Review of a minibinder series against a bacterial Nif11 domain-containing protein

A tryptophan on a loop is the most distinctive residue of this site on a bacterial Nif11 domain-containing protein. The site also includes a largely nonpolar patch and a helical stretch studded with glutamates.

Target sequence: MSQQSFVKFLLAARDDPAKRAAYESRNLSQLVFHAKNEGFEFTPEEMAEVVSQLEMGVIIEKDAEPVDGNSSLWRAMWGQTHLGYLLDRVVARHTDDELRTLAETNGAALR

Starting binder, 91 residues: NKELERHARNLMRMLDDLIREMESDGSFSPGEKKRMIDELNMLIFMLLKALATMKLLMRKGRMSKRTYRGWKRQIDSTYARAMDAEFAFLN

Predicted complex (target, then binder):
């Protein structure tokens, strides 16, 4: 259970095309259910907090855009599957160090 | 922030419309049920993400705590309605 668990799930899906393909076809409820069975326990709220932090990093720090509903990142979301968007347009914009730091910080915040 | 709040309102309206359709006594094919459930799940996540973004803005001083709490209350209520609707729709 944790945001850290969802970050680990994202890294596993990024690095394993078969896992990515399996989860791309799943809706939110199915994704949470099946990820738990594979040892990745997280809630939709924890997912949303991780995704929001990663998206904010792209919008503000990497694209240098204001945070609003019209950012180029959020407009790109509509042309892909939700997991595909997340892996290709959000996770890919972060270094492994940035992803590990987010996972560690959120894990500590959950103590 | 006005654009993010407008986005959240649109998502809530879309969810309300979908929930009302799911709660109707209409007959739906298995394919229609799947599409409606998938859309519900997508809208729920987009709404939860908007709330998470509002939380980050509040922490940065760009949204008041009162405004954030108002959104959290509304979004949590909509989320609960959506979950109830999904359960009923599948049974």
């Amino acid at each position: 259970m944790s945001q850290q668990s969802f970050v680990k799930f994202l890294l596993a899906a990024r690095d394993d095309p078969a896992k990515r393909a399996a989860y791309e076809s799943r809706n939110l409820s199915q994704l949470v259910f099946h990820a738990k069975n594979e040892g990745f326990e997280f809630t939709p709220e924890e997912m949303a907090e991780v995704v929001s932090q990663l998206e904010m990093g792209v919008i503000i720090e990497k694209d240098a855009e204001p945070v609003d509903g019209n950012s180029s990142l959020w407009r790109a979301m509509w042309g892909q599957t939700h997991l595909g968007y997340l892996l290709d347009r959000v996770v890919a914009r972060h270094t492994d160090d940035e992803l590990r730091t987010l996972a560690e910080t959120n894990g500590a915040a959950l103590r | 922030n006005k654009e993010l709040e407008r986005h959240a309102r649109n998502l809530m309206r879309m969810l309300d419309d979908l929930i009302r359709e799911m709660e109707s006594d209409g007959s739906f094919s298995p394919g229609e049920k799947k599409r409606m459930i998938d859309e519900l799940n997508m809208l729920i996540f987009m709404l939860l993400k908007a709330l998470a973004t509002m939380k980050l803005l509040m922490r940065k001083g760009r949204m008041s705590k009162r405004t954030y709490r108002g959104w959290k209350r509304q979004i949590d209520s909509t989320y609960a309605r959506a979950m109830d609707a999904e359960f009923a729709f599948l049974n």

Nothing here was measured: the structures were predicted, and each effect on binding was judged from the computed interface.

The starting binder met the target mainly through its second helix. Each mutant was built on and compared with the template, meaning the best design up to that point.

Mutant 1 was E3G + F45L. Binder E3, in helix 1, lay against target D68, while F45, in helix 2, nestled among target L28, M47, A48, V51 and H82. The pair ranked worse. The binder could no longer be placed with confidence, so no new contacts could be read. Leucine may have been too small for the space the ring filled, though the edits were not separated.

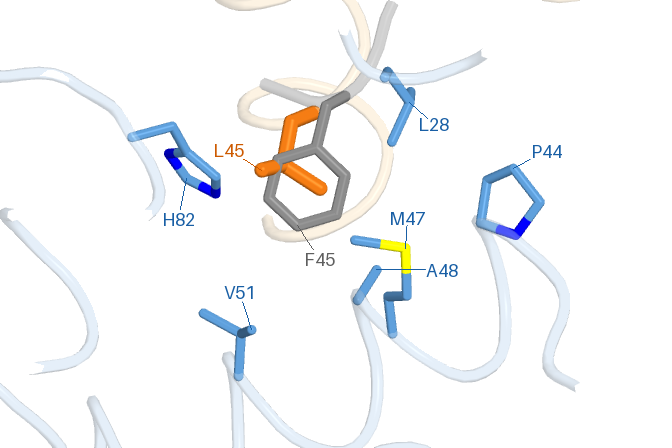
F45L beside target L28, M47, A48, V51 and H82, with the old side chain gray, the new one orange and target residues blue. Dashes in these pictures mark polar contacts in a single prediction; a bond that most other predictions lack is treated as absent in the text.

Mutant 2, L57K, changed a helix 2 leucine that had no consistent contact with the target. It ranked about level with the template and was not kept. The lysine only grazed target V67, a nonpolar side chain that presumably offered its charge nothing.

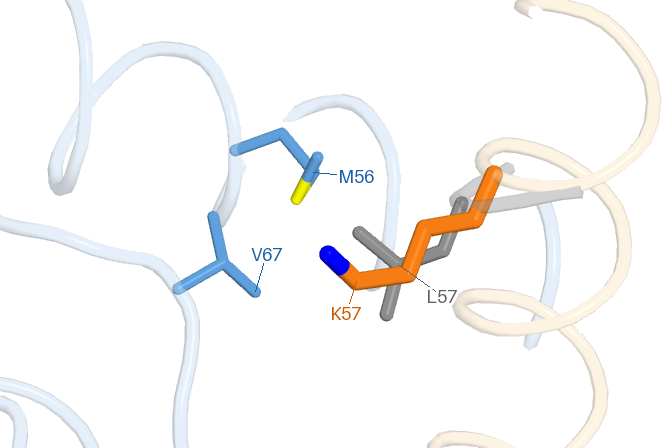
L57K with target M56 and V67.

Mutant 3, F45M + L57F, replaced the binder's ring in the nonpolar patch and its unengaged leucine. The result ranked worse, and its placement was too uncertain to describe. Both mutants lacking F45 had now fallen back, suggesting that an aliphatic chain was a poor substitute for a broad, rigid ring.

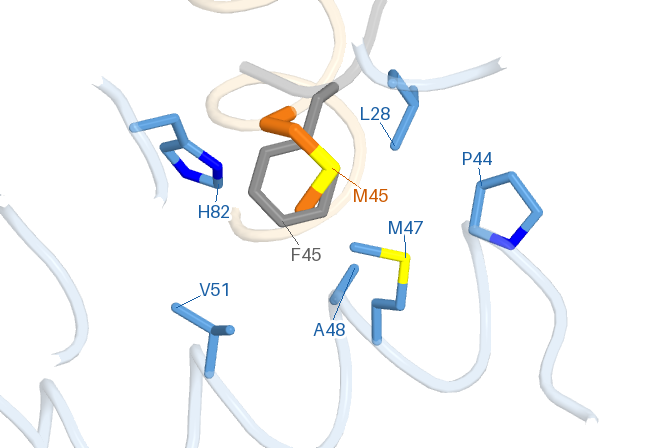
F45M among target L28, M47, A48, V51 and H82.

Mutant 4 was E3I + N41R. Binder E3 touched target D68; N41, in helix 2, rested against target N27 and L28 and hydrogen-bonded to the L28 and S29 backbone and the S29 side chain. This mutant ranked worse. No reliable binding geometry emerged. Arginine was probably too long to reproduce the close bonds of a small amide, although E3I may have contributed.

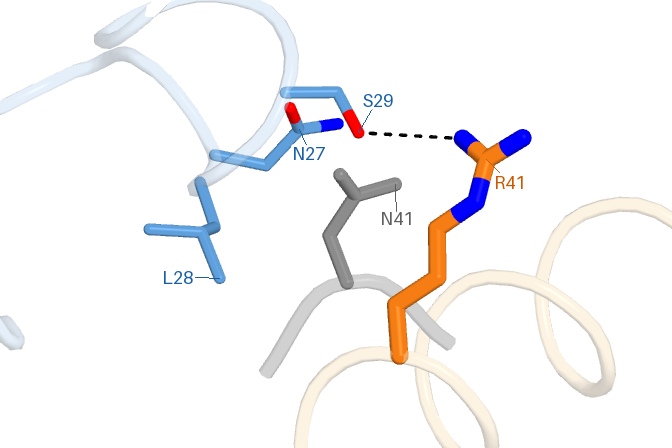
N41R next to target N27, L28 and S29.

Mutant 5, E3G + I37V, removed the binder glutamate beside target D68 and shortened a helix 2 isoleucine that brushed target N27. It ranked better and became the template. G3 lightly touched target G69, V37 still brushed N27, and binder M42 gained contact with the loop tryptophan, target W78. Relief of repulsion between acidic side chains is plausible, but neither edit was tested alone. The result also pointed to F45L as the likelier liability in mutant 1.

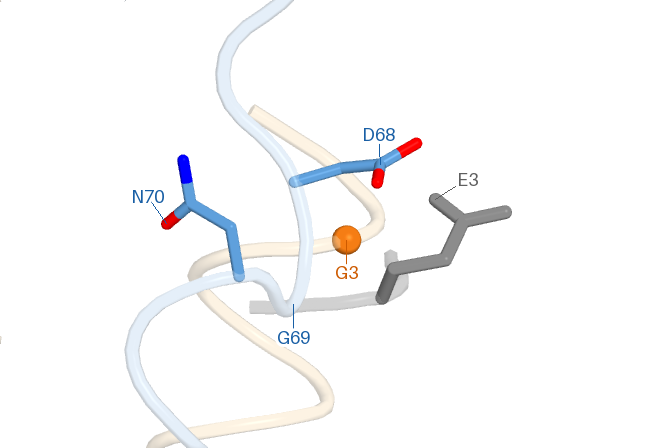
E3G near target D68, G69 and N70.

In mutant 6, M42F + L48P, both edits fell in helix 2, where M42 lay against target W78 and H82, and L48 against target P44. The combination ranked worse. F42 added target M77 to those partners, while P48 merely skimmed target A48. Binder D38 lost its hydrogen bond to target N27, and binder N41 lost its hold on target L28 and the S29 backbone. Proline lacks the backbone hydrogen that a helix uses, so it may have distorted helix 2.

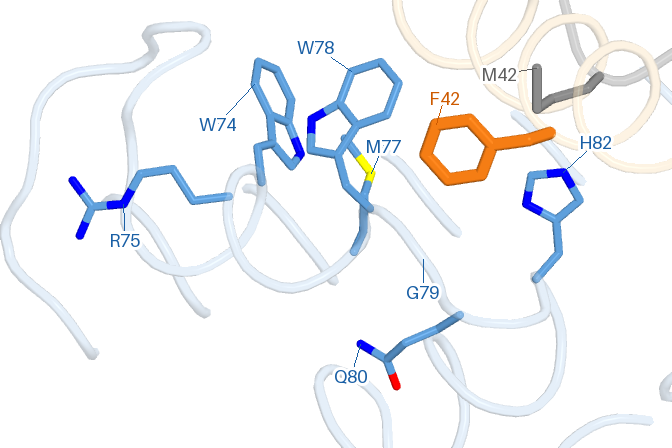
M42F with target W74, M77, W78 and H82.

Mutant 7, T53Y, replaced a helix 2 threonine that hydrogen-bonded to target S52 and touched target M56. The ranking hardly moved, and T53 stayed. Tyrosine lay against target S52, M56 and W74 and formed hydrogen bonds with E55 and W74. These gains may only have offset the lost bonds to S52.

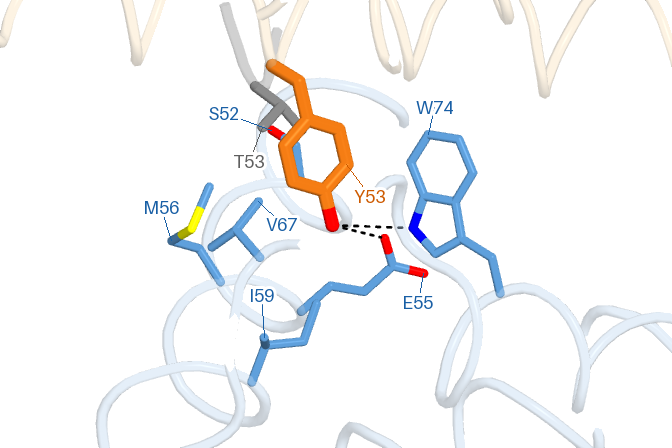
T53Y among target S52, E55, M56 and W74.

Mutant 8 was M42F + Y79H. Binder M42 contacted target W78 and H82, and Y79, in helix 3, leaned on target E45. It ranked about the same, so neither edit was kept. F42 now only just reached H82, as H79 did E45, and the contacts do not explain why this cost so little. With M42F tolerated here, proline looked the likelier cause of the decline in mutant 6.

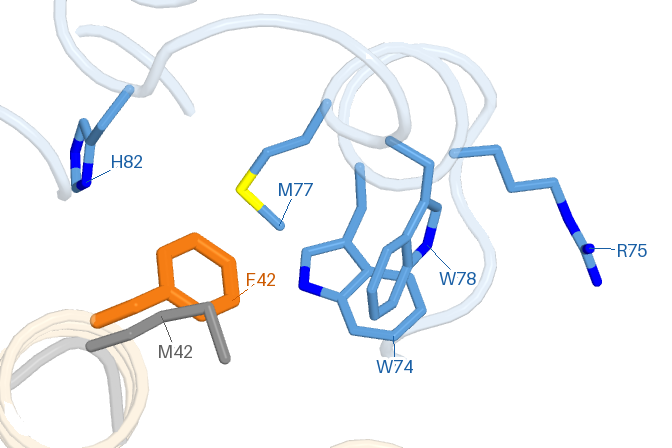
M42F alongside target W74, M77, W78 and H82.

Mutant 9, N41I + T53N, altered two polar positions in helix 2: N41, bonded to target S29, and T53, bonded to target S52. It ranked far worse. I41 still touched target N27 and L28 but could not hydrogen-bond to S29. N53 kept a bond to S52 and contact with target M56 but lost the backbone bond, and binder A52 parted from target A48. Losing the N41 amide seems the likelier cost, consistent with mutant 4, though neither mutant isolated it.

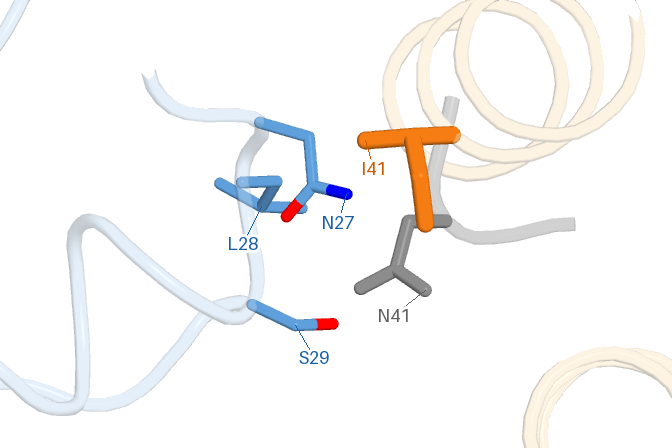
N41I beside target N27, L28 and S29.

Mutant 10 carried L57F alone, at the binder leucine that still had no steady partner. It ranked better and took over as the template. The ring settled against target V67; in helix 1, binder R6 gained a salt bridge with target D68 and binder L11 reached target W78. A larger nonpolar side chain apparently spanned a gap that leucine and lysine had not closed. This also implicated F45M in the outcome of mutant 3.

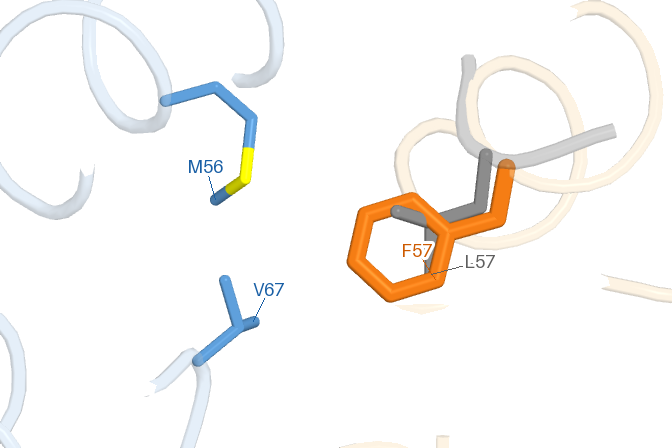
L57F with target M56 and V67.

Mutant 11 was L4F + F45V. Binder L4, in helix 1, touched target V67 and W74, and F45 occupied the nonpolar patch. The mutant ranked worse. F4 kept the same partners, but V45 retained only target M47 and H82, losing L28, A48 and V51. Binder K49 and E86 gained hydrogen bonds to target H82 and N27 respectively, while binder R6, H7 and L11 lost target D68, W74 and W78. An underfilled patch was again the simplest reading.

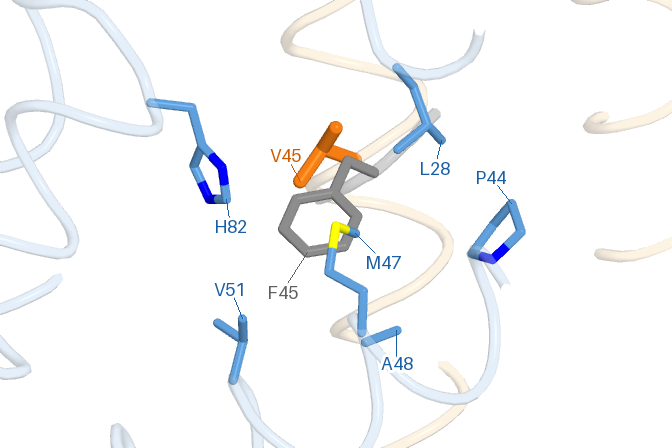
F45V among target L28, M47, A48, V51 and H82.

Mutant 12, H7Y + I44V, changed a helix 1 histidine lying against target G69 and W74 and a helix 2 isoleucine that grazed target L28. It ranked better, and both edits were carried forward. Each new residue kept its predecessor's contacts. Binder F45 and K49 gained target M77, while binder R6 and L11 lost their contacts with target D68 and W78. The larger ring may have suited W74, or the binder may have settled differently; the credit cannot be divided between the edits.

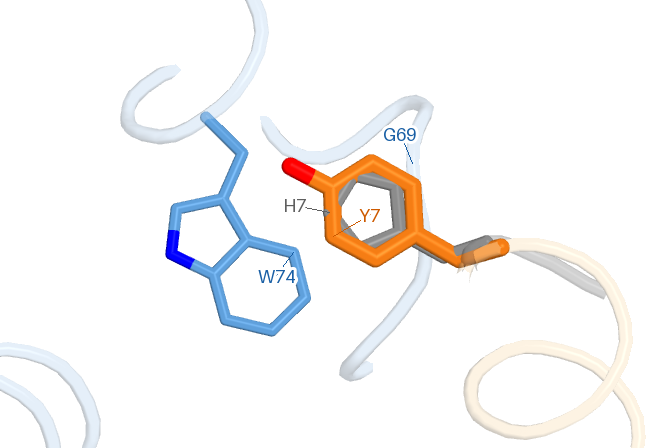
H7Y next to target G69 and W74.

Mutant 13 was Y7R + A52L. Binder Y7 rested on target G69 and W74, and A52, in helix 2, sat against target A48 and E49. This pair ranked far worse and yielded no trustworthy placement. Leucine may have crowded a close approach between helices, arginine may have given up useful ring packing, or both.

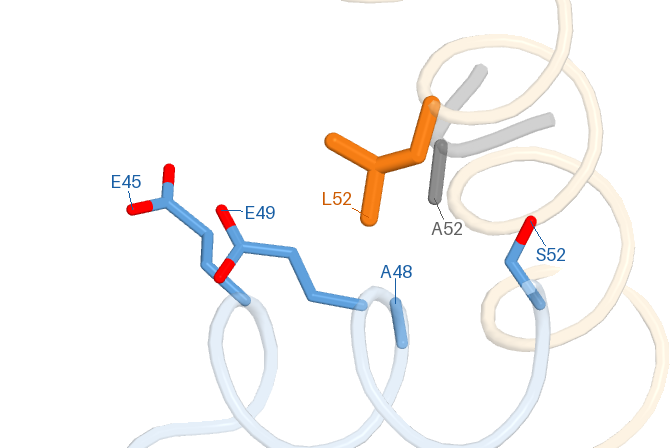
A52L facing target E45, A48, E49 and S52.

Mutant 14, Y79K, replaced the helix 3 tyrosine that lay against target E45. It ranked worse than the template. Lysine formed a salt bridge with E45, and binder M42 and F45 picked up target W78 and A48 respectively. However, binder L4 lost target W74, and F45 lost target M77 and L86. The charge pair, probably weakened by surrounding water, seems not to have made up for the altered packing.

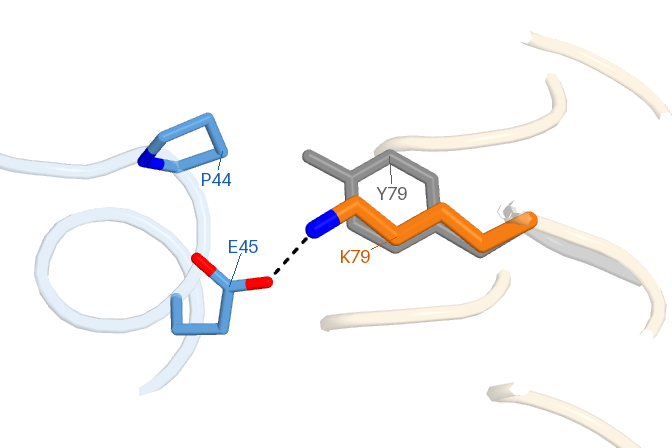
Y79K with target P44 and E45.

Mutant 15, V37G, removed a helix 2 side chain that only brushed target N27. The ranking was essentially unchanged, and V37 remained. Glycine made the same faint contact, suggesting that this side chain contributed little to the interface.

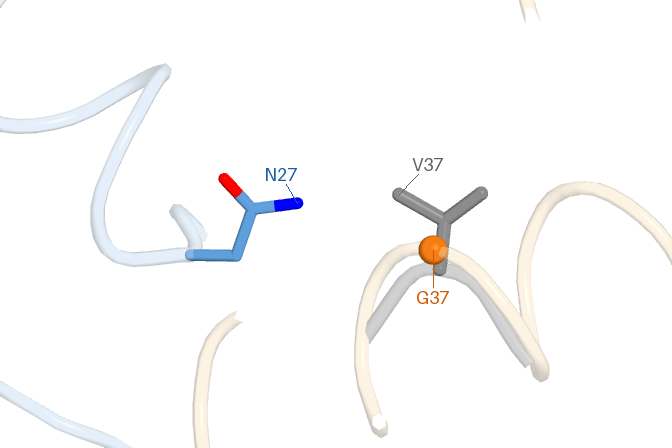
V37G near target N27.

Mutant 16, L43M, exchanged a helix 2 leucine resting against target W78. It ranked on a par with the template and was not adopted. Methionine kept that contact, and binder N41 gained a hydrogen bond to the backbone of target L28. Either nonpolar chain appeared adequate against the broad tryptophan ring.

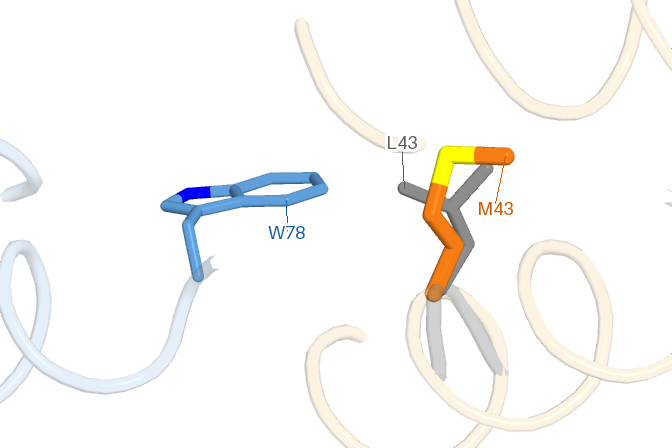
L43M beside target W78.

The best design overall was mutant 12, which carried E3G + H7Y + I37V + I44V + L57F relative to the start. It ranked far better than the starting binder, and its interface was predicted with confidence.

Final binder: NKGLERYARNLMRMLDDLIREMESDGSFSPGEKKRMVDELNMLVFMLLKALATMKLFMRKGRMSKRTYRGWKRQIDSTYARAMDAEFAFLN

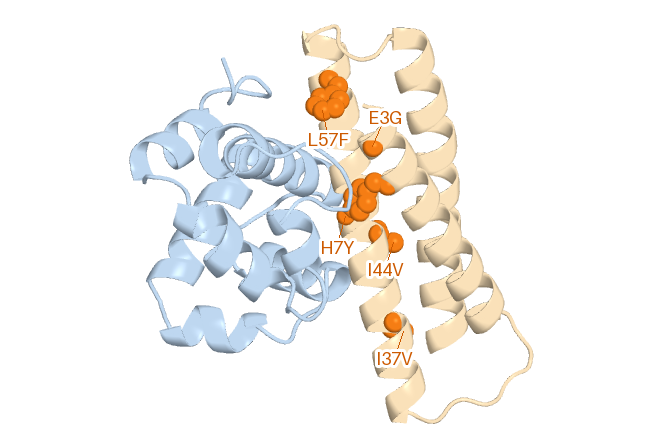
The final complex, with the target pale blue, the binder pale orange and side chains that differ from the start as orange spheres.

For this target, the predictions favored a helix that set binder F45 against target L28, M47, V51, M77, H82 and L86, flanked by small hydrogen-bonding residues: binder D38 and N41 at target N27 and S29, and binder T53 at target S52, where tyrosine was also tolerated. Binder K49 and K55 formed salt bridges with target E55 and E49, though neither was varied. Predicted binding improved with phenylalanine at binder position 57, against target V67. The best design also covered both target tryptophans, W74 with binder L4 and Y7, and W78 with binder M14, L43 and M46, and it had no acid at position 3 facing target D68.

The predictions disfavored mutants with an aliphatic residue at binder position 45, no amide at 41, proline within helix 2, or leucine at 52 together with arginine at 7, although all of that evidence came from paired edits. Lysine at binder position 79 ranked worse on its own despite its salt bridge, so a ring was the favored partner for target E45.